# Mutational analysis of a minibinder designed against ThiS

The starting design was an 80-residue helical minibinder set against the edge and surface loops of a strand-rich patch on the bacterial sulfur carrier protein ThiS. All structures and changes in binding described here were computed, not measured.

Target sequence: MRITLNGKLEDLPDSMMVGALVDRLGLGERQSGVAVAVNDCVVPRSQWPNTRLEEGDRVELVGAVSGG

Starting binder sequence: SFSRRMRVLAKLIAEEVLEEANFDEEIVEIGKKFIKAIKDDDRDAAKEVGKPLKKKAKKQDGVDAELIVAIVTKFLKELQ

The predicted pose of the binder on its target:
Amino acid sequence: MRITLNGKLEDLPDSMMVGALVDRLGLGERQSGVAVAVNDCVVPRSQWPNTRLEEGDRVELVGAVSGG
Amino acid sequence: SFSRRMRVLAKLIAEEVLEEANFDEEIVEIGKKFIKAIKDDDRDAAKEVGKPLKKKAKKQDGVDAELIVAIVTKFLKELQ
Repeated sequence: MRITLNGKLEDLPDSMMVGALVDRLGLGERQSGVAVAVNDCVVPRSQWPNTRLEEGDRVELVGAVSGG
Repeated sequence: SFSRRMRVLAKLIAEEVLEEANFDEEIVEIGKKFIKAIKDDDRDAAKEVGKPLKKKAKKQDGVDAELIVAIVTKFLKELQ
């Protein structure tokens, strides 16, 4: 499936949850310092395992520190 | 007016970060003014409040303060 992540097109596996996207970006080990919105709606951390990404979704994802 | 992405960044601050983080009261107060300026569609106020919000958040330790810095930095970049 194809989504917009932070304004850029990304190809992802189909039926991916928000939590899986965060893990894919190397941010899943943090308990805080990551914020996510899908289609202009904030997705709280508690809902990441239950929020499915769909074709054409617009995702904004911000992490506090990317250490390198 | 603000772009769609800028309004989403503001929502992340208002609904996620400020509600879940343990910040100094000053940062919370400035953050609320920042959100109000964006709700009021006031670009000048948002810029004038966003700069000190970023500056004060940089002085506080913690990943949540760093997240405020990251979000506000993205927002101010889009505003230019």

Binder helices 1 and 4 formed the interface. On helix 1, Arg4 and Arg5 made salt bridges with target Asp40 and Glu60, respectively, and Leu12 lay against target Ala35, Val36, Ala37 and Val42. On helix 4, Leu67 covered target Gly33, Val34, Val62 and Gly63, while Ile71 met target Val62.

Each candidate was built from and compared with the baseline, the best design up to that point. Mutations always refer to the binder, and target residues are identified as such.

## 1. p.Arg5Tyr + p.Leu9Ile

Relative to the baseline, p.Arg5Tyr + p.Leu9Ile made the predicted interaction far weaker. Arg5 had paired with target Glu60 and hydrogen-bonded to the backbone of target Asn6, while Leu9 had also rested against target Glu60. Tyrosine lacks the charge and isoleucine fits helices less readily, but the candidate could not be placed reliably on the target, leaving the cause unresolved.

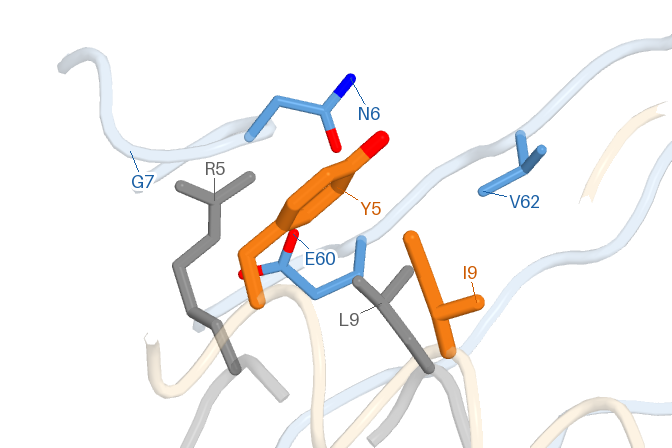
p.Arg5Tyr + p.Leu9Ile near target Asn6, Gly7, Glu60 and Val62, with old side chains gray, new ones orange and target residues blue. In every panel, a dashed line is a polar contact in that particular model; the text follows the consensus of the predictions, so the two can differ.

## 2. p.Glu15His + p.Glu66Gln

The pair p.Glu15His + p.Glu66Gln gave a better predicted binder of ThiS. On helix 1, His15 kept the contact with target Val42, although binder Glu16 lost its own. On helix 4, Gln66 only grazed target Ala64, against which glutamate had rested. Removing negative charge beside nonpolar residues of an acidic target may have helped. Both mutations entered the baseline.

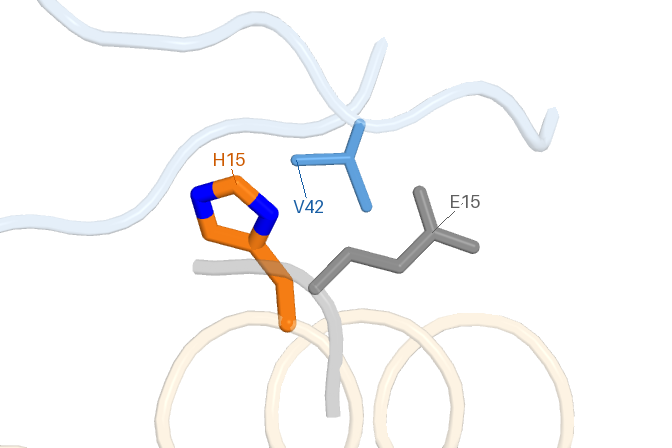
p.Glu15His beside target Val42.

## 3. p.Glu16Val + p.Ile68Val

As a variant of the baseline, p.Glu16Val + p.Ile68Val was modelled as about equally effective. Neither original residue had a persistent target contact. Val16 merely brushed target Ala35, and Val68 remained uninvolved. Binder Lys74 gained contact with target Val62 without evident benefit, and the baseline was retained.

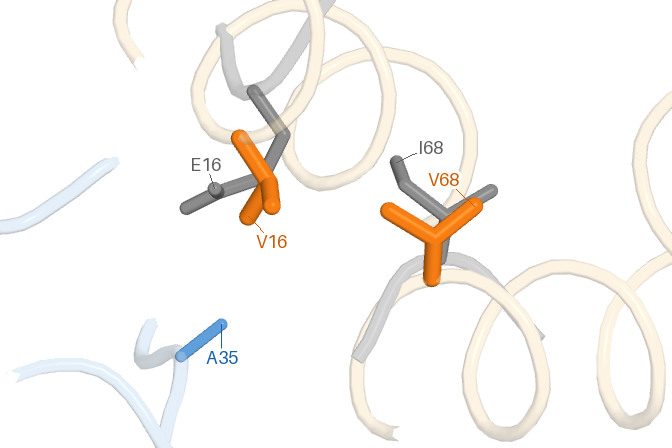
p.Glu16Val + p.Ile68Val, with target Ala35.

## 4. p.Val8Lys + p.Leu67Gln

The p.Val8Lys + p.Leu67Gln mutant was expected to bind far less avidly than the baseline. No dependable binding mode emerged. Val8 had sat against target Asp40 and Glu60, and Leu67 had spanned target Gly33, Val34, Ala35, Val62 and Gly63. A polar amide probably suited that nonpolar patch poorly, and lysine may have been too long for position 8 despite the nearby acids.

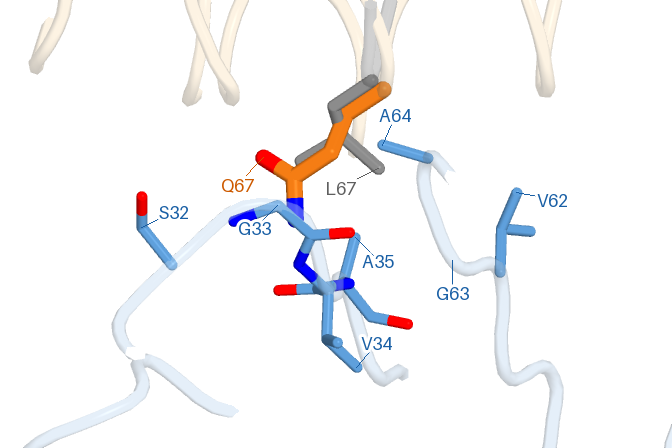
p.Leu67Gln, superimposed on the baseline pose, with target Gly33, Val34, Ala35, Val62 and Gly63.

## 5. p.Gln66Ile + p.Ile71Phe

With p.Gln66Ile + p.Ile71Phe, predicted binding suffered severely. Gln66 had been peripheral, whereas Ile71 had leaned on target Val62. An aromatic ring could have crowded this part of helix 4, but the modelled complex was too uncertain to show it or to exonerate Ile66.

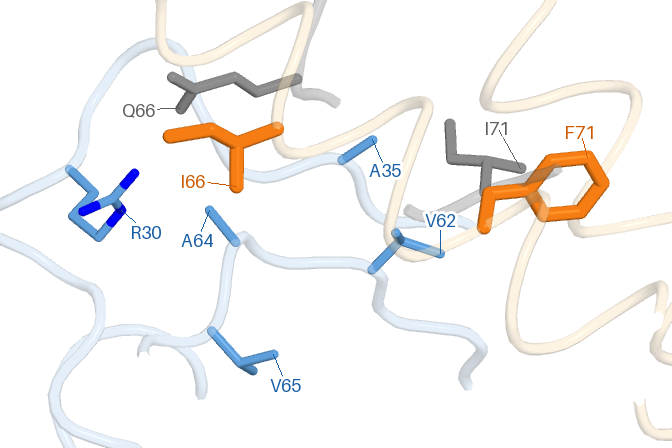
p.Gln66Ile + p.Ile71Phe near target Ala35, Val62, Ala64 and Val65.

## 6. p.Leu67Thr + p.Lys74Pro

Computed affinity following p.Leu67Thr + p.Lys74Pro turned out lower. Thr67 hydrogen-bonded to the backbone of target Gly33 but gave up the rest of the patch that leucine had covered. Pro74 lost the faint contacts of lysine and may have distorted helix 4. Elsewhere, binder Ile71 reached target Ala35, and binder Arg5 no longer nestled against target Asn6. The new hydrogen bond apparently did not offset the losses.

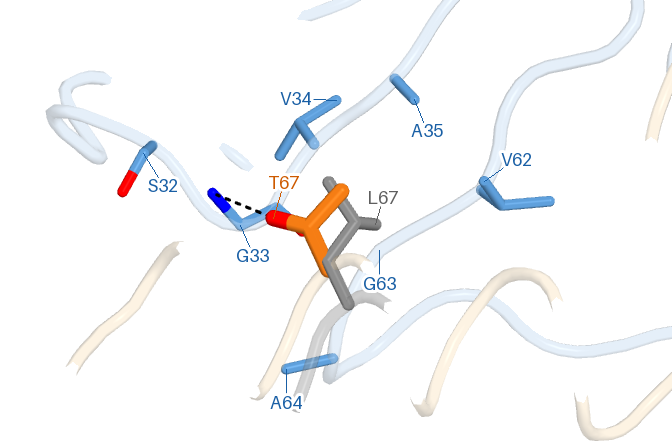
p.Leu67Thr with target Gly33, Val34, Ala35, Val62 and Gly63.

## 7. p.Arg5His + p.Leu67His

Introducing p.Arg5His + p.Leu67His greatly weakened the predicted interaction, and the binder's position became uncertain. Histidine is shorter than arginine and mostly neutral, so it was unlikely to preserve the salt bridge to target Glu60. At position 67, it put a rigid, polar ring where leucine had met nonpolar surface. The two effects could not be separated.

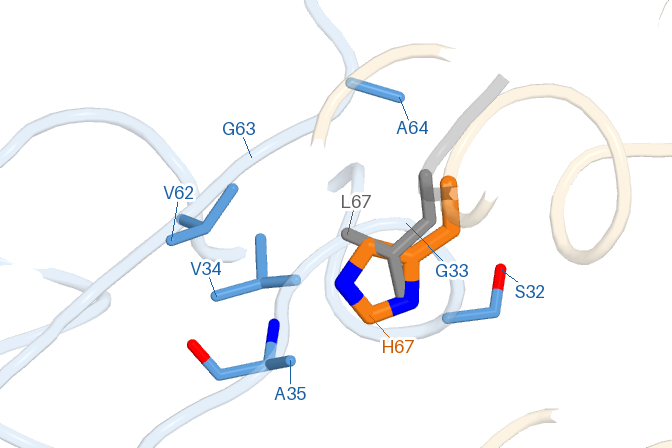
p.Leu67His with target Gly33, Val34, Ala35, Val62 and Gly63.

## 8. p.Arg5Asp + p.His15Trp

The pair p.Arg5Asp + p.His15Trp yielded a roughly equivalent predicted binder. Asp5 lost the contacts with target Asn6 and Gly7 and sat near the like-charged target Glu60, but formed a salt bridge with target Arg58. Trp15 extended the contact at target Val42 to target Pro44. Gains and losses may have cancelled, and arginine was evidently not indispensable at position 5. Neither mutation was kept.

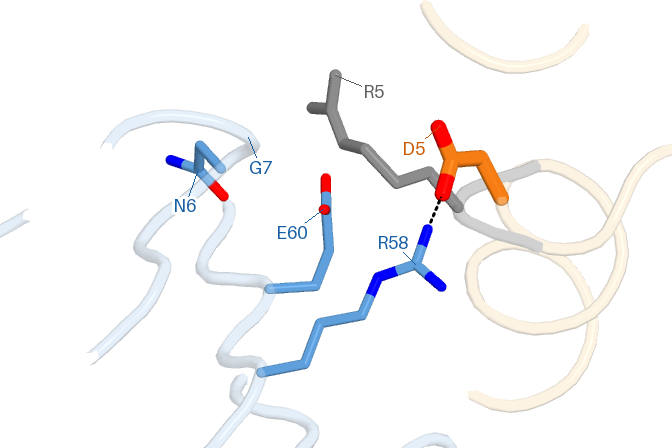
p.Arg5Asp with target Asn6, Gly7, Arg58 and Glu60.

## 9. p.Leu9Asn + p.Gln66Asn

The p.Leu9Asn + p.Gln66Asn variant was a weaker binder in the prediction. Before and after, position 9 only skimmed target Glu60 and Val62, as position 66 did target Ala64, so the contacts offered no explanation. Asparagine's low helix propensity was one possible cause.

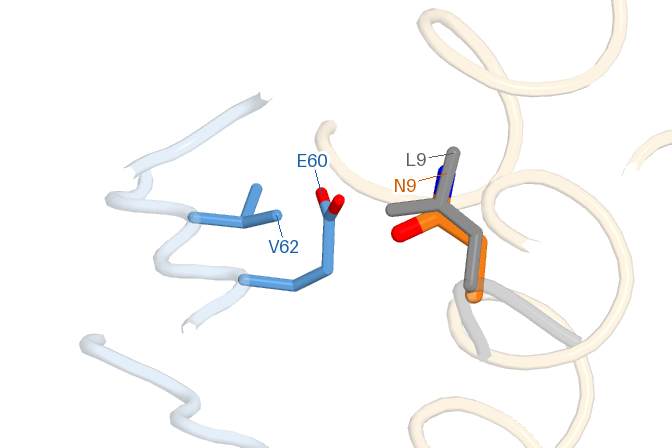
p.Leu9Asn near target Glu60 and Val62.

## 10. p.Leu9His + p.His15Met

The p.Leu9His + p.His15Met mutant was predicted to bind much less avidly, and no credible complex was obtained. Methionine would seem compatible with target Val42, which His15 had contacted. Leu9 had made only light contact with target Glu60 and Val62, but may have supported the binder's own packing in a way histidine could not.

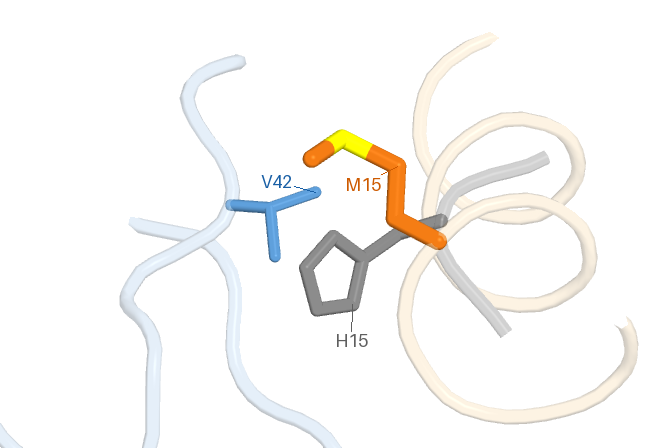
p.His15Met beside target Val42.

## 11. p.Val17Leu + p.Lys58Glu

With p.Val17Leu + p.Lys58Glu, predicted binding improved. Neither position 17 on helix 1 nor position 58 on helix 3 engaged the target consistently, before or after. Any benefit was presumably indirect, perhaps arising from leucine's preference for helices or from altered charge interactions within the binder. Both mutations were carried forward.

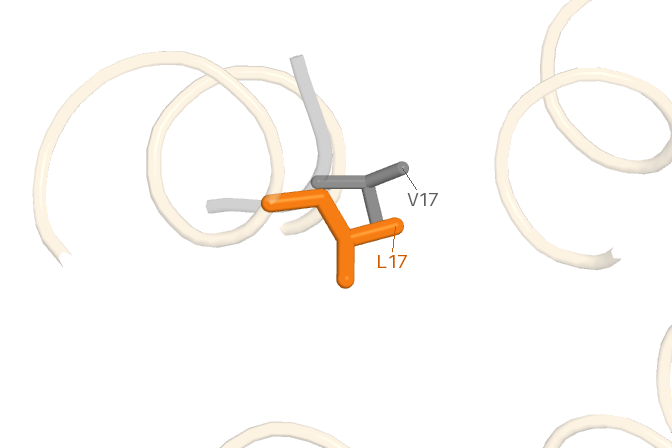
p.Val17Leu, with no target residue near enough to be drawn.

## 12. p.Arg5Gln + p.Leu67Phe

Modelled affinity following p.Arg5Gln + p.Leu67Phe was far lower. Glutamine could not reproduce the salt bridge from Arg5 to target Glu60. Phenylalanine preserved hydrophobicity but may have been too bulky for the site between target Val34 and Val62. Without a trustworthy structure, both explanations remained tentative.

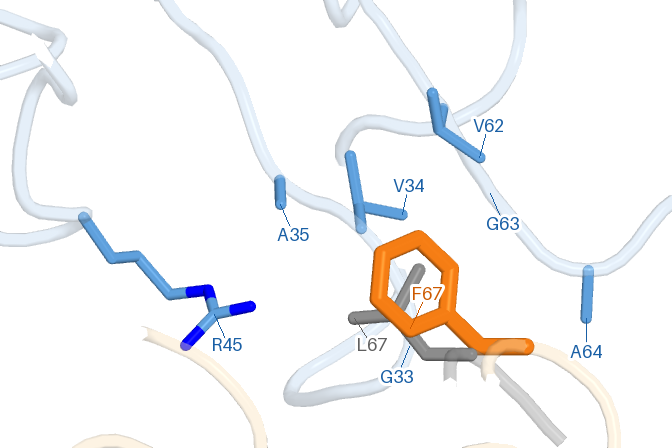
p.Leu67Phe with target Gly33, Val34, Ala35, Arg45, Val62 and Gly63.

## 13. p.Leu9Asp + p.Leu67Phe

Relative to the baseline, p.Leu9Asp + p.Leu67Phe made the computed interaction far weaker, again without a well-defined complex. Phe67 had now accompanied two large losses, consistent with a size limit at the leucine's site. However, Asp9 would have placed negative charge near target Glu60, which could itself have been responsible.

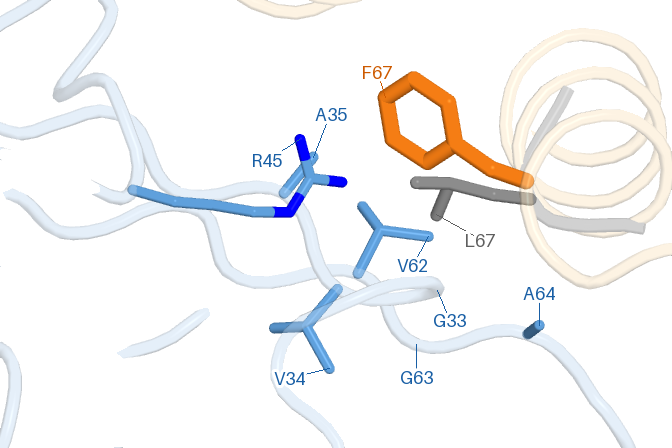
p.Leu67Phe, overlaid on the baseline pose, with target Gly33, Val34, Ala35, Arg45, Val62 and Gly63.

## 14. p.Val8Thr + p.Glu19Asn

The pair p.Val8Thr + p.Glu19Asn produced a better predicted binder. Threonine, similar in shape to valine, stayed against target Glu60 and added a hydrogen bond to target Asp40. Position 19, in a loop, had no lasting target contact in either form. The gain came despite the loss of salt bridges that binder Glu16 and Glu20 had made with target Arg45 in the baseline. The hydrogen bond was a plausible contributor, although its effect was not isolated. Both mutations were adopted.

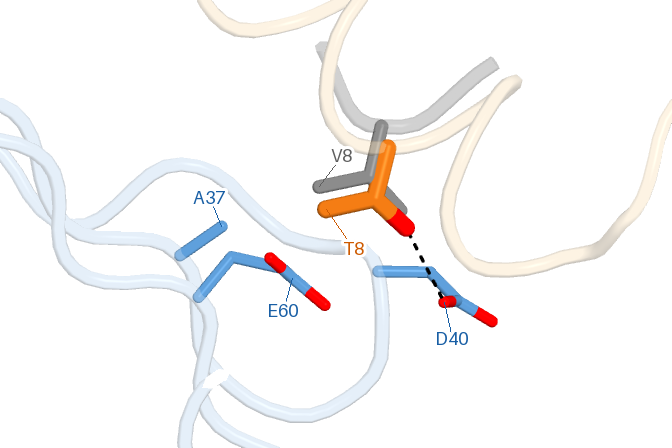
p.Val8Thr with target Ala37, Asp40 and Glu60.

## 15. p.Val49Leu + p.Lys74Gln

As a variant of the baseline, p.Val49Leu + p.Lys74Gln was about equally effective in the prediction. Position 49 on helix 3 remained out of the interface. Gln74 gave up the contact between lysine and target Val62, suggesting that it contributed little. The baseline stood.

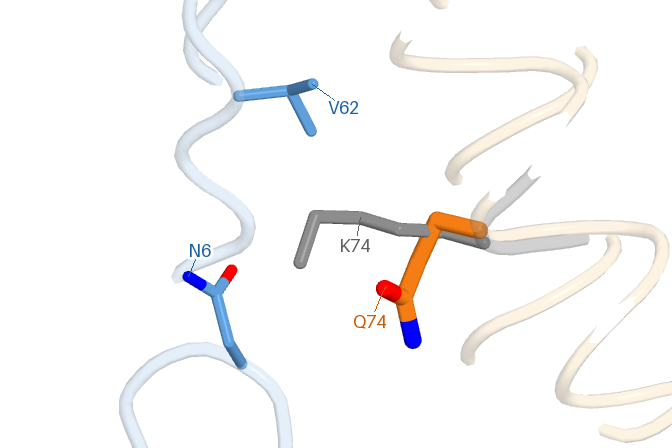
p.Lys74Gln near target Asn6 and Val62.

## 16. p.Leu18Asp + p.Lys74Gln

The p.Leu18Asp + p.Lys74Gln mutant was expected to bind much as the baseline did. Neither leucine nor aspartate at position 18 on helix 1 engaged the target, and Gln74 again left target Val62 at no apparent cost. The mutations were not retained.

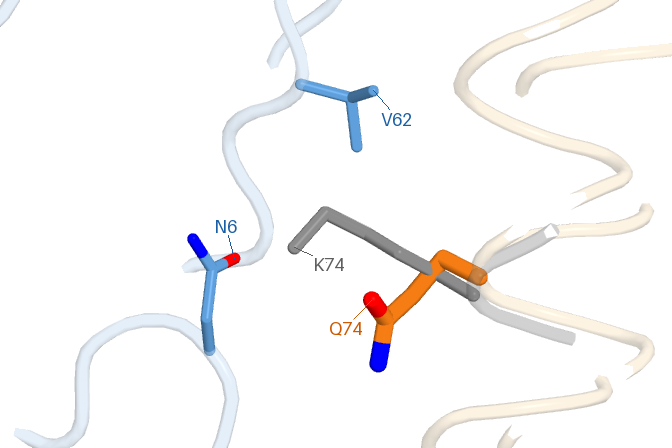
p.Lys74Gln with target Asn6 and Val62.

## Final design and target preferences

The best design was candidate 14, which carried p.Val8Thr + p.Glu15His + p.Val17Leu + p.Glu19Asn + p.Lys58Glu + p.Glu66Gln. It was predicted to bind far better than the starting design, and its interface was modelled with confidence.

Final binder sequence: SFSRRMRTLAKLIAHELLNEANFDEEIVEIGKKFIKAIKDDDRDAAKEVGKPLKKKAEKQDGVDAQLIVAIVTKFLKELQ

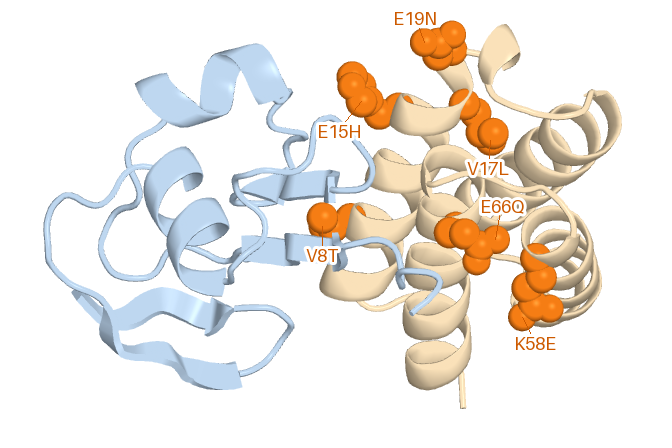
The final complex, with ThiS pale blue, the binder pale orange and side chains that differ from the start shown as orange spheres.

The predictions favored an aliphatic center with polar residues around it. Binder Leu67 and Ile71 covered the region around target Val62, and Leu12, which was never varied, covered target Ala35 to Ala37 and Val42. At the polar edge, the favored design paired Thr8 with target Asp40 and Arg5 with target Glu60, although Asp5 was tolerated alongside Trp15. Histidine at position 15 and glutamine at 66 were jointly preferred to glutamates, while position 74 accepted either lysine or glutamine.

Because mutations came in pairs, the cautions were provisional. The predictions disfavored polar or aromatic replacements for Leu67, any tested replacement for Leu9, and the candidates carrying Phe71, Lys8, Pro74 or a neutral residue at position 5.